# Side-chain substitutions in a minibinder against an AraC/XylS-type protein

The site posed a problem of mixed chemistry: a binder had to meet an arginine-rich helical surface, the acidic residues around it and a proline-rich loop all at once. The target was an HTH araC/xylS-type domain-containing protein from Actinomycetes, and the binder was a 65-residue helical miniprotein. All structures were predicted, and binding outcomes were computed from them, not measured.

Target sequence: MRAEQYQRQLDAVTDYIYAHLDDDLSLEVLAHVSGFSRYHWHRIYRAVRGETAAQTVRRLRLERAAAMLTETSWSIERIAWKAGFTGTEVFSRAFLRSYGTTPSRFRTGGRPASTDSPATSSGSGSTSSAREAPGWPVRVEARCGYRLAVSEHCGSYLDIGRAFSRVRDRVGVENLMVAIYEDDPDAVPPADLRSAAGAVVDPGTKIPHDLVERRVPAGRYAIMRYVGPYSSMHDAYRWLYGRWLPSSGEEPRDHPIVEEYLTDPASTPPVDAVTDILLPLL

Starting binder: MKEEKLKKLMRKSSNPGREEELLKYVRENPELVDEAIKLAKEYRDSFGHDQYDDLIEFLEEIKNS

Backbone model:
Amino acid sequence: MRAEQYQRQLDAVTDYIYAHLDDDLSLEVLAHVSGFSRYHWHRIYRAVRGETAAQTVRRLRLERAAAMLTETSWSIERIAWKAGFTGTEVFSRAFLRSYGTTPSRFRTGGRPASTDSPATSSGSGSTSSAREAPGWPVRVEARCGYRLAVSEHCGSYLDIGRAFSRVRDRVGVENLMVAIYEDDPDAVPPADLRSAAGAVVDPGTKIPHDLVERRVPAGRYAIMRYVGPYSSMHDAYRWLYGRWLPSSGEEPRDHPIVEEYLTDPASTPPVDAVTDILLPLL
Amino acid sequence: MKEEKLKKLMRKSSNPGREEELLKYVRENPELVDEAIKLAKEYRDSFGHDQYDDLIEFLEEIKNS
């Protein structure tokens, strides 16, 4: 897939959002519109666009409201509903935070003239950094699939350690520990996040009755080596999805991201942790 | 029951501009306000969107009313 195709598919998402601002916009619908895998579309969107889909929806709703305030004589209540808000209280607070003035004042006075900043959308705290980040090491490999004995986890990914403890108690500590992360934490509420903590097991191994078998399928993977604490891993993910993937000629497969933990998280200082991040490819 | 509905409404409010039903429910059930603030802070910490700053402010206004 070419970088140009990535942009067209992301434009389809923003065009759809703009045309349906007064609807309930679900992640499932937006995934369909994108034409990307449901597991990867929002990570691509966030990394390339620099904002989440929810932030795009809010921004476009407020922009539509601002246009209606100047172009119509409609009540504030009607404008809020037409822009996709379900009430004026939430609308007015959001508008004030975004525009620095109330909807009523905006209508009568327009926006205040800037005295100091000609590029208000770019931010005046310009970065001194002209250098590009060098990225992380990525290799593309065909991998044999493998079996996992997993404990499913629902909730914040910060709490997956309990699921890993259950797995280690049943299968031991020598196995490669692997996580499957089904949801993008930038898009899915913490309570709804789905993941699985697992250990790689041999083909003949019986899965303990209180664990579940999952398979990491055979196929092609982009494998990014990350060294460091999990709290900083989001930069690597944003680079992978925003820089590496669109320029790679690759397309994500419809399977979740997989993390292989090459160091034992329980006994390794976070700054020394080594994690391979496996992005499934077509 | 009430806590389950609160959690459901909090998930629904993650769609921007849809917070009004949550706020109405907390106003009708003020014993839930501390749990609602706790949940809203968890969402703010996860997503980092300004909408959760607004939501927390609304909930604190309810608590102090």
């Amino acid at each position: 897939m070419r970088a140009e195709q990535y942009q067209r598919q992301l434009d389809a998402v923003t065009d759809y959002i703009y045309a349906h601002l007064d609807d309930d916009l679900s992640l499932e619908v937006l995934a369909h519109v994108s034409g990307f895998s449901r597991y990867h579309w929002h990570r691509i969107y966030r990394a390339v666009r620099g904002e989440t889909a929810a932030q795009t929806v809010r921004r476009l709703r407020l922009e539509r409201a601002a246009a209606m305030l100047t172009e119509t004589s409609w009540s504030i209540e009607r404008i809020a509903w037409k822009a996709g808000f379900t009430g004026t209280e939430v609308f007015s607070r959001a508008f004030l935070r975004s525009y620095g003035t109330t909807p009523s004042r905006f209508r009568t006075g327009g926006r205040p003239a800037s005295t100091d900043s000609p590029a208000t959308s770019s931010g005046s705290g310009s970065t001194s950094s002209a250098r590009e980040a060098p990225g992380w090491p990525v290799r593309v490999e065909a991998r044999c699939g493998y079996r996992l004995a997993v404990s499913e986890h629902c909730g914040s990914y910060l709490d997956i350690g309990r699921a890993f403890s259950r797995v280690r108690d049943r299968v031991g500590v020598e196995n490669l520990m692997v996580a499957i992360y089904e949801d993008d934490p930038d898009a899915v509420p913490p309570a709804d996040l789905r993941s699985a903590a697992g250990a790689v097991v041999d083909p003949g191994t019986k899965i303990p009755h209180d664990l579940v078998e999952r398979r990491v399928p055979a196929g092609r993977y982009a494998i990014m080596r990350y060294v460091g604490p999990y709290s900083s891993m989001h930069d690597a993910y944003r680079w992978l999805y925003g820089r590496w993937l669109p320029s790679s000629g690759e397309e994500p497969r419809d399977h979740p991201i997989v993390e292989e933990y090459l160091t034992d998280p329980a006994s390794t200082p976070p700054v020394d942790a080594v994690t391979d991040i496996l992005l499934p490819l077509l | 029951m009430k806590e389950e509905k609160l959690k459901k409404l909090m998930r629904k409010s993650s769609n921007p501009g849809r917070e009004e039903e949550l706020l109405k429910y907390v106003r009708e059930n003020p014993e839930l306000v501390d749990e609602a603030i706790k949940l809203a802070k968890e969402y703010r910490d996860s997503f980092g969107h300004d909408q959760y700053d607004d939501l927390i402010e609304f909930l604190e206004e309810i608590k102090n009313s």

Each candidate was made from, and compared with, the current lead, initially the starting binder.

## 1. S46->Y

Binder S46, in helix 3, rested against target P190. With tyrosine there, computed binding went down sharply, and the substitution was dropped. The ring touched target P185 and P190 and hydrogen-bonded to the P185 backbone, while binder N15 lost its hydrogen bond to target R61. The extra bulk may have disturbed the binder's seating.

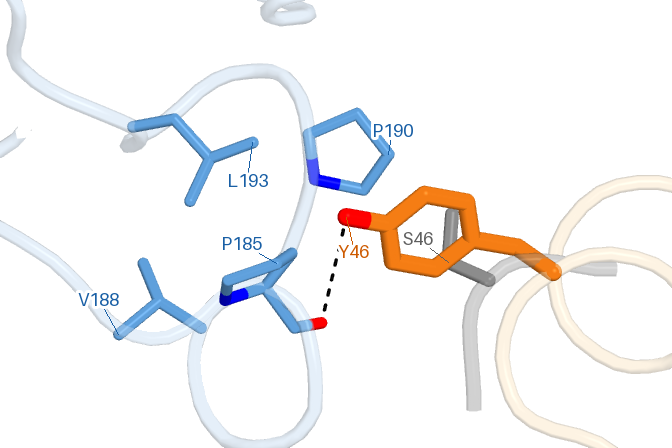
S46->Y near target P185, V188, P190 and L193, with the old side chain gray, the new one orange and target residues blue. Throughout, dashed lines are the polar contacts of just the one model drawn; the discussion ignores those that don't recur across predictions.

## 2. L23->I and H49->N

Binder L23, in helix 2, grazed target V90, while loop residue H49 hydrogen-bonded to target T52 and lay against T52 and Q55. The pair was predicted to be deleterious and was not kept. I23 remained peripheral, and N49 retained only the Q55 contact. Losing T52 was a plausible cause, although neither substitution was isolated.

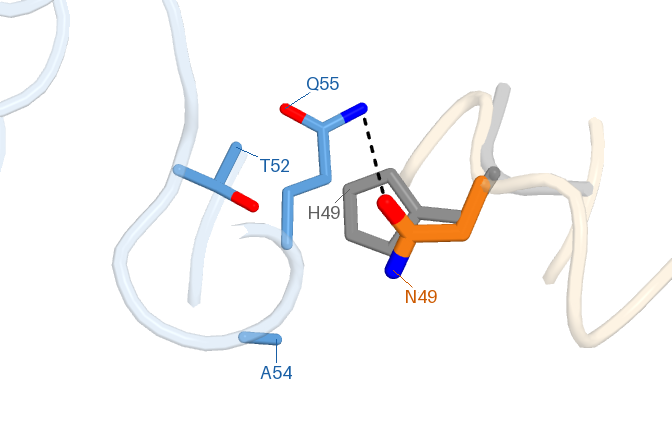
H49->N beside target T52, A54 and Q55.

## 3. G17->E and D53->E

Binder G17, in the first loop, hydrogen-bonded through its backbone to target T86; D53, in helix 4, brushed target R97. Together, the substitutions were predicted to diminish binding greatly and were discarded. The model could not place this candidate reliably. The close approach to T86 may have required glycine's small size or flexibility, but D53->E could also have contributed.

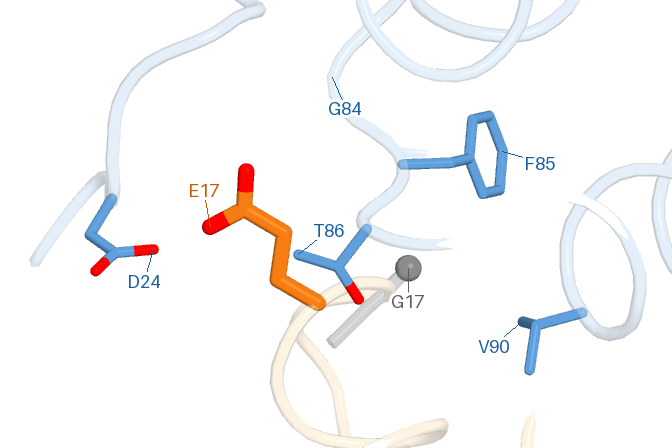
G17->E laid onto the earlier design's pose, near target D24, G84, F85, T86 and V90.

## 4. H49->Y

This candidate changed only the binder histidine that contacted target T52 and Q55. It was expected to hurt binding severely, so the lead stood. Tyrosine preserved those contacts, reached target A54 and hydrogen-bonded to the target's D186 backbone. Binder N15, however, lost its bond to target R61, suggesting a shift elsewhere in the interface.

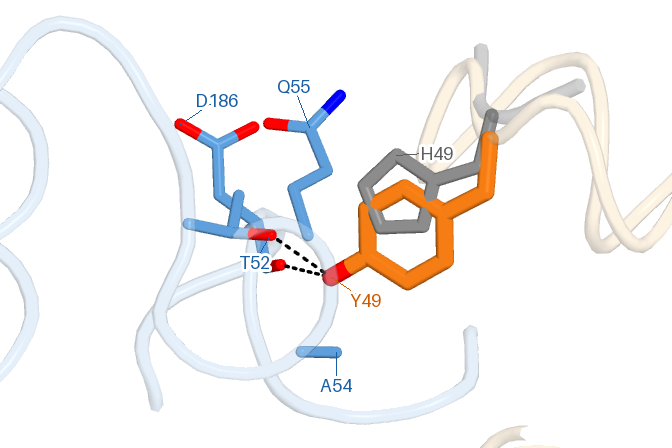
H49->Y among target T52, A54, Q55 and D186.

## 5. R18->T

Binder loop residue R18 formed a salt bridge with target D24, hydrogen-bonded to the G84 backbone and lay against T86, but also sat near the target's positive R61. Computed binding went down with threonine, and arginine stayed. The short, neutral side chain only skimmed T86. The lost polar contacts probably outweighed any relief from charge repulsion.

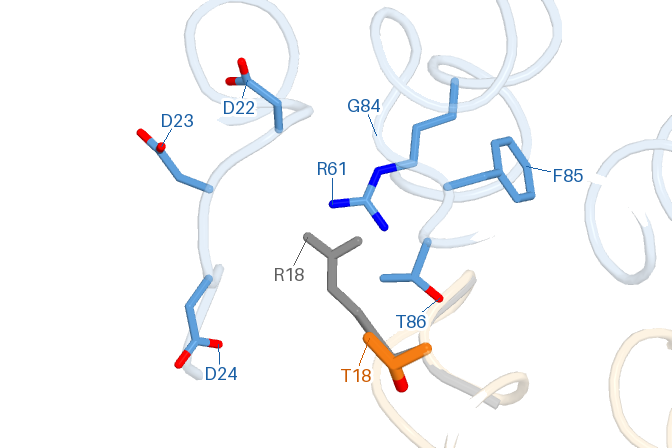
R18->T with target D22, D23, D24, R61, G84, F85 and T86.

## 6. N15->Y

In the same binder loop, N15 hydrogen-bonded to target R61. Tyrosine was predicted to be strongly deleterious and was rejected. It made only glancing contact with target L25 and S26, apparently a poor exchange for a compact amide able to accept a hydrogen bond from arginine.

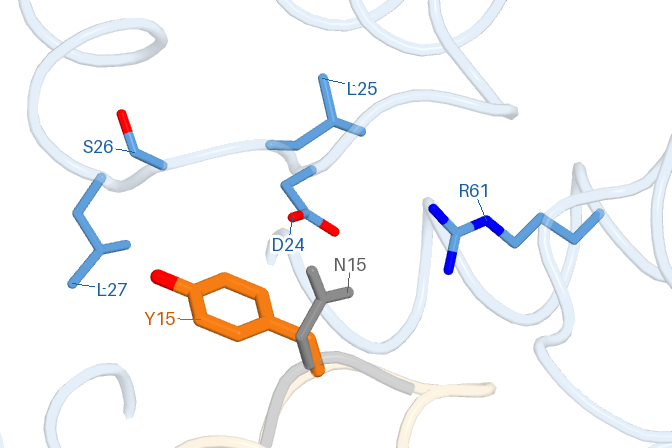
N15->Y near target D24, L25, S26, L27 and R61.

## 7. S14->I

Binder S14, at the end of helix 1, lay at the fringe of target A54 and P189. Isoleucine was predicted to boost binding, and this candidate became the current lead. I14 packed against P189, binder P16 gained contact with target V57, and binder R18 hydrogen-bonded to the target's D22 backbone. The branched hydrocarbon likely suited the nonpolar proline ring better than a hydroxyl had.

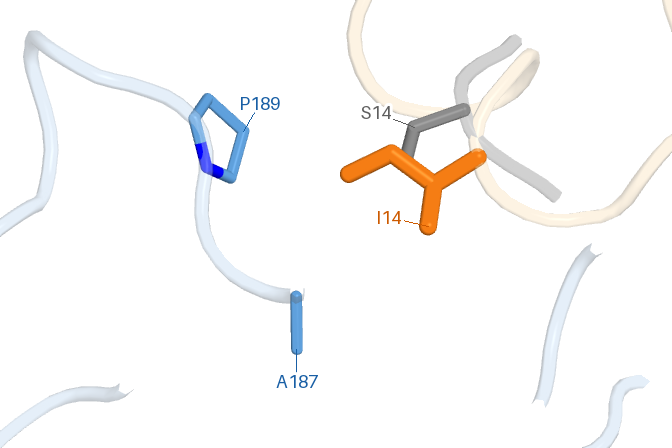
S14->I beside target A187 and P189.

## 8. R11->N and S46->Y

In the I14 lead, binder R11 of helix 1 packed and formed a salt bridge with target D192, while S46 touched target P190. Computed binding went down steeply, and neither substitution was retained. N11 offered D192 only a neutral hydrogen bond, and Y46 again contacted P185 and P190. Both lost charge pairing and added bulk were possible causes.

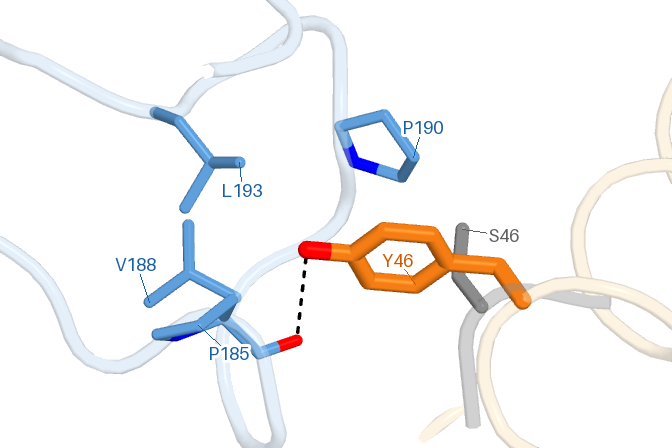
S46->Y with target P185, V188, P190 and L193.

## 9. H49->Y

Binder H49, still contacting target T52 and Q55, was replaced in the I14 background. The substitution was expected to hurt and was set aside. Tyrosine added the same A54 and D186 contacts as before, but this time binder E20 lost its packing against target T86. In both backgrounds, the larger ring seemed to gain local contacts at the expense of distant ones.

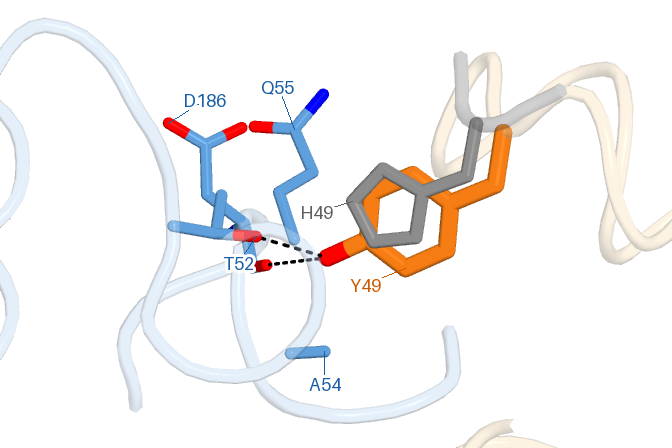
H49->Y alongside target T52, A54, Q55 and D186.

## 10. E57->Q

Binder E57, in helix 4, formed salt bridges with target R93 and R97. Glutamine was predicted to diminish binding substantially, leaving the lead unchanged. Only a hydrogen bond to R93 remained. Because the two side chains are similar in size, the result pointed to the negative charge as the important feature.

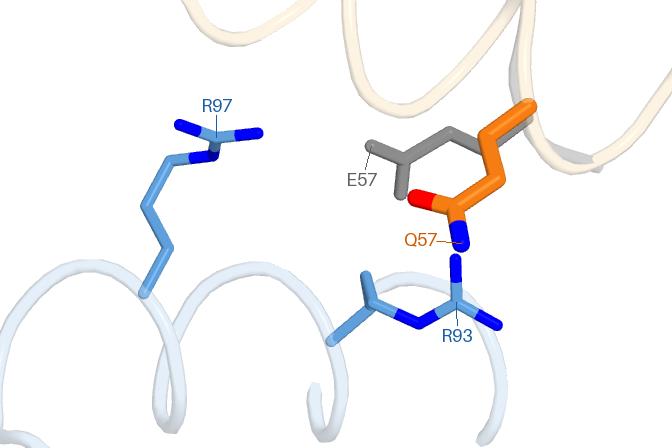
E57->Q facing target R93 and R97.

## 11. S46->Y

The binder serine next to target P190 was now replaced alone in the I14 lead. The predicted effect was highly deleterious, and serine remained. Y46 made its earlier P185 and P190 contacts; binder R11 gained target P189, while binder R18 lost the target's D22 backbone. The contacts offered no clear explanation, but tyrosine alone sufficed for a large predicted loss, leaving the effect of R11->N in candidate 8 unresolved.

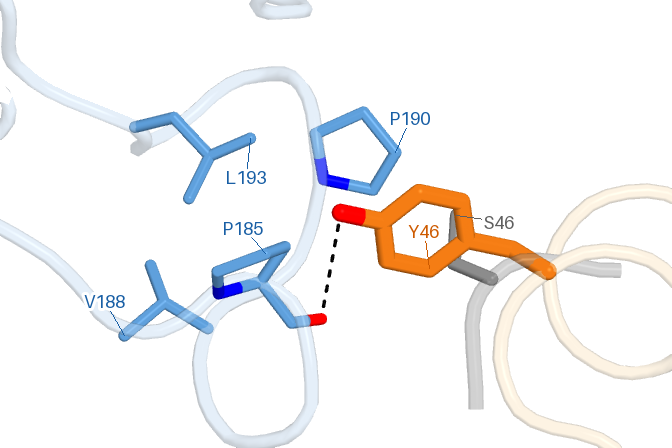
S46->Y beside target P185, V188, P190 and L193.

## 12. F58->W

Binder F58, in helix 4, packed against target E89, V90 and R93. Tryptophan was expected to hurt considerably and was not adopted. It touched the same residues, while binder E20 lost contact with target T86. The larger ring may have crowded this patch.

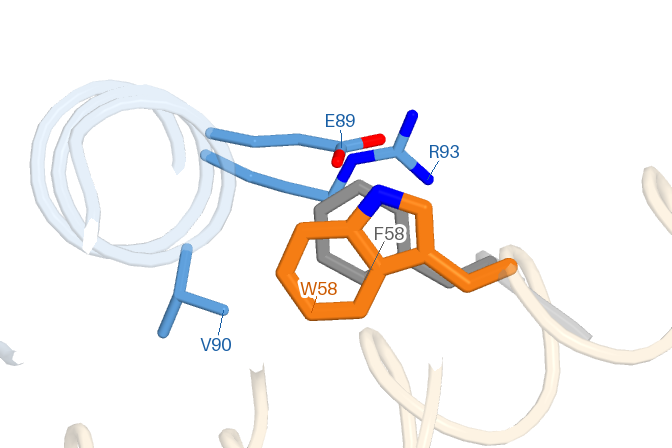
F58->W against target E89, V90 and R93.

## 13. E20->D and F58->L

Binder E20, in helix 2, packed against target T86, G87 and V90 and hydrogen-bonded to the E89 and V90 backbones, close to E89's negative charge. Binder F58 covered target E89, V90 and R93. The pair was predicted to be beneficial, and both joined I14 in the current lead.

D20 kept its packing and proximity to E89 but moved one backbone hydrogen bond from E89 to G87. L58 retained phenylalanine's partners. Binder L23 gained target E89, and binder R18 lost the target's D22 backbone. Smaller side chains may have allowed a closer fit, though neither substitution could be credited separately.

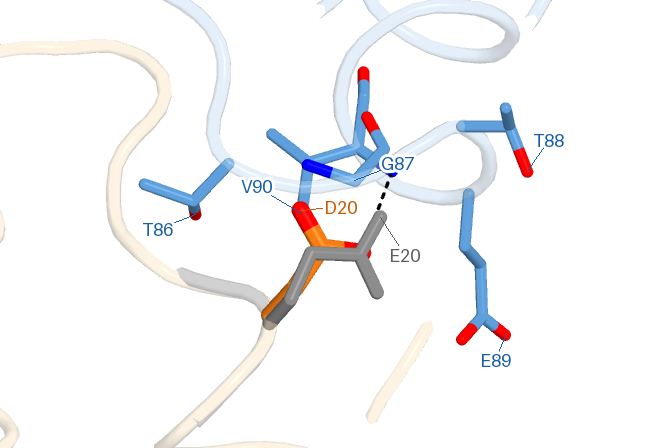
E20->D with target T86, G87, T88, E89 and V90.

## 14. L58->Y

Binder L58 lay against target E89, V90 and R93. With tyrosine, computed binding went down markedly, so leucine stayed. Y58 hydrogen-bonded to the E89 backbone but lost V90; binder D20 and L23 also lost their packing on target T86 and E89, respectively. As with tryptophan, a side chain larger than phenylalanine appeared to fit poorly.

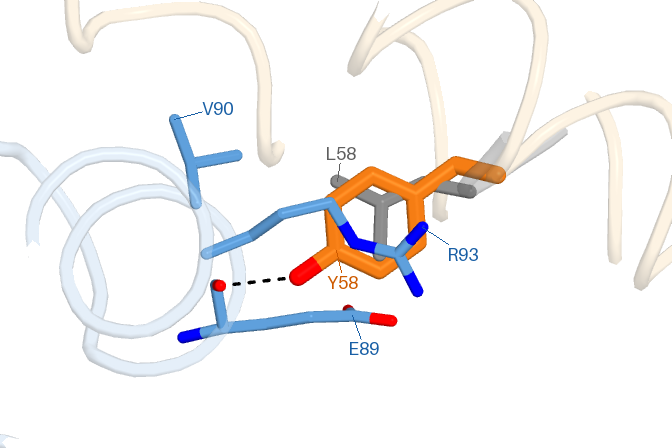
L58->Y near target E89, V90 and R93.

## 15. E19->Y

Binder E19, at the start of helix 2, touched target V90. Tyrosine was predicted to diminish binding and was not carried forward. It kept V90, and new contacts linked binder R18 to the target's D22 backbone and binder H49 to target A54. Binder D20 traded packing on target T86 for a hydrogen bond. However, binder G17 lost its backbone hydrogen bonds to T86, which probably outweighed those gains.

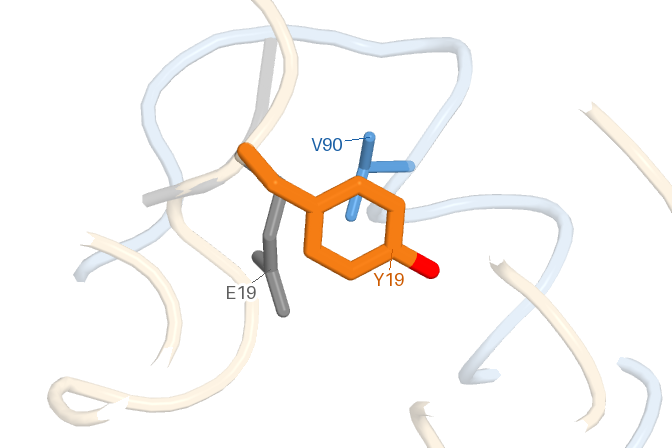
E19->Y beside target V90.

## What the predictions favored

The best design was candidate 13, carrying S14->I, E20->D and F58->L. Its interface was modelled with confidence, and its predicted binding was far better than the starting binder's.

Final binder: MKEEKLKKLMRKSINPGREDELLKYVRENPELVDEAIKLAKEYRDSFGHDQYDDLIELLEEIKNS

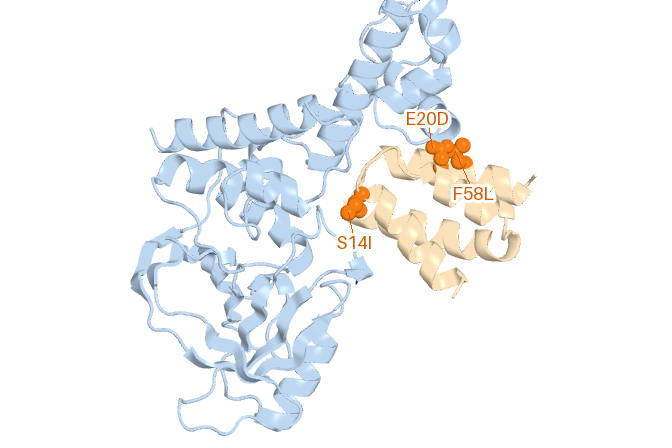
The final complex, with the target pale blue, the binder pale orange and side chains that differ from the start shown as orange spheres.

The predictions favored acidic residues on binder helix 4 facing the target's arginines. Binder E57 needed its charge for target R93 and R97, alongside untested salt bridges from binder D54 and E61. In the first binder loop, the preferred arrangement placed N15 on target R61, the G17 backbone on target T86, and the long, positive R18 on target D24.

Nonpolar packing was favored at binder I14 against target P189, with binder Y43 and F47 also covering that proline-rich loop. Around target G87 to R93, the predictions favored the compact binder pair D20 and L58. Binder positions 46 and 49 fared best with their original serine and histidine.

The changes to avoid, by these predictions, were removing the charge at binder 18 or 57, disturbing the backbone bonds to target T86, and introducing tyrosine at binder 15, 19, 46, 49 or 58, or tryptophan at 58. Those larger rings often made new contacts, yet computed binding went down with each.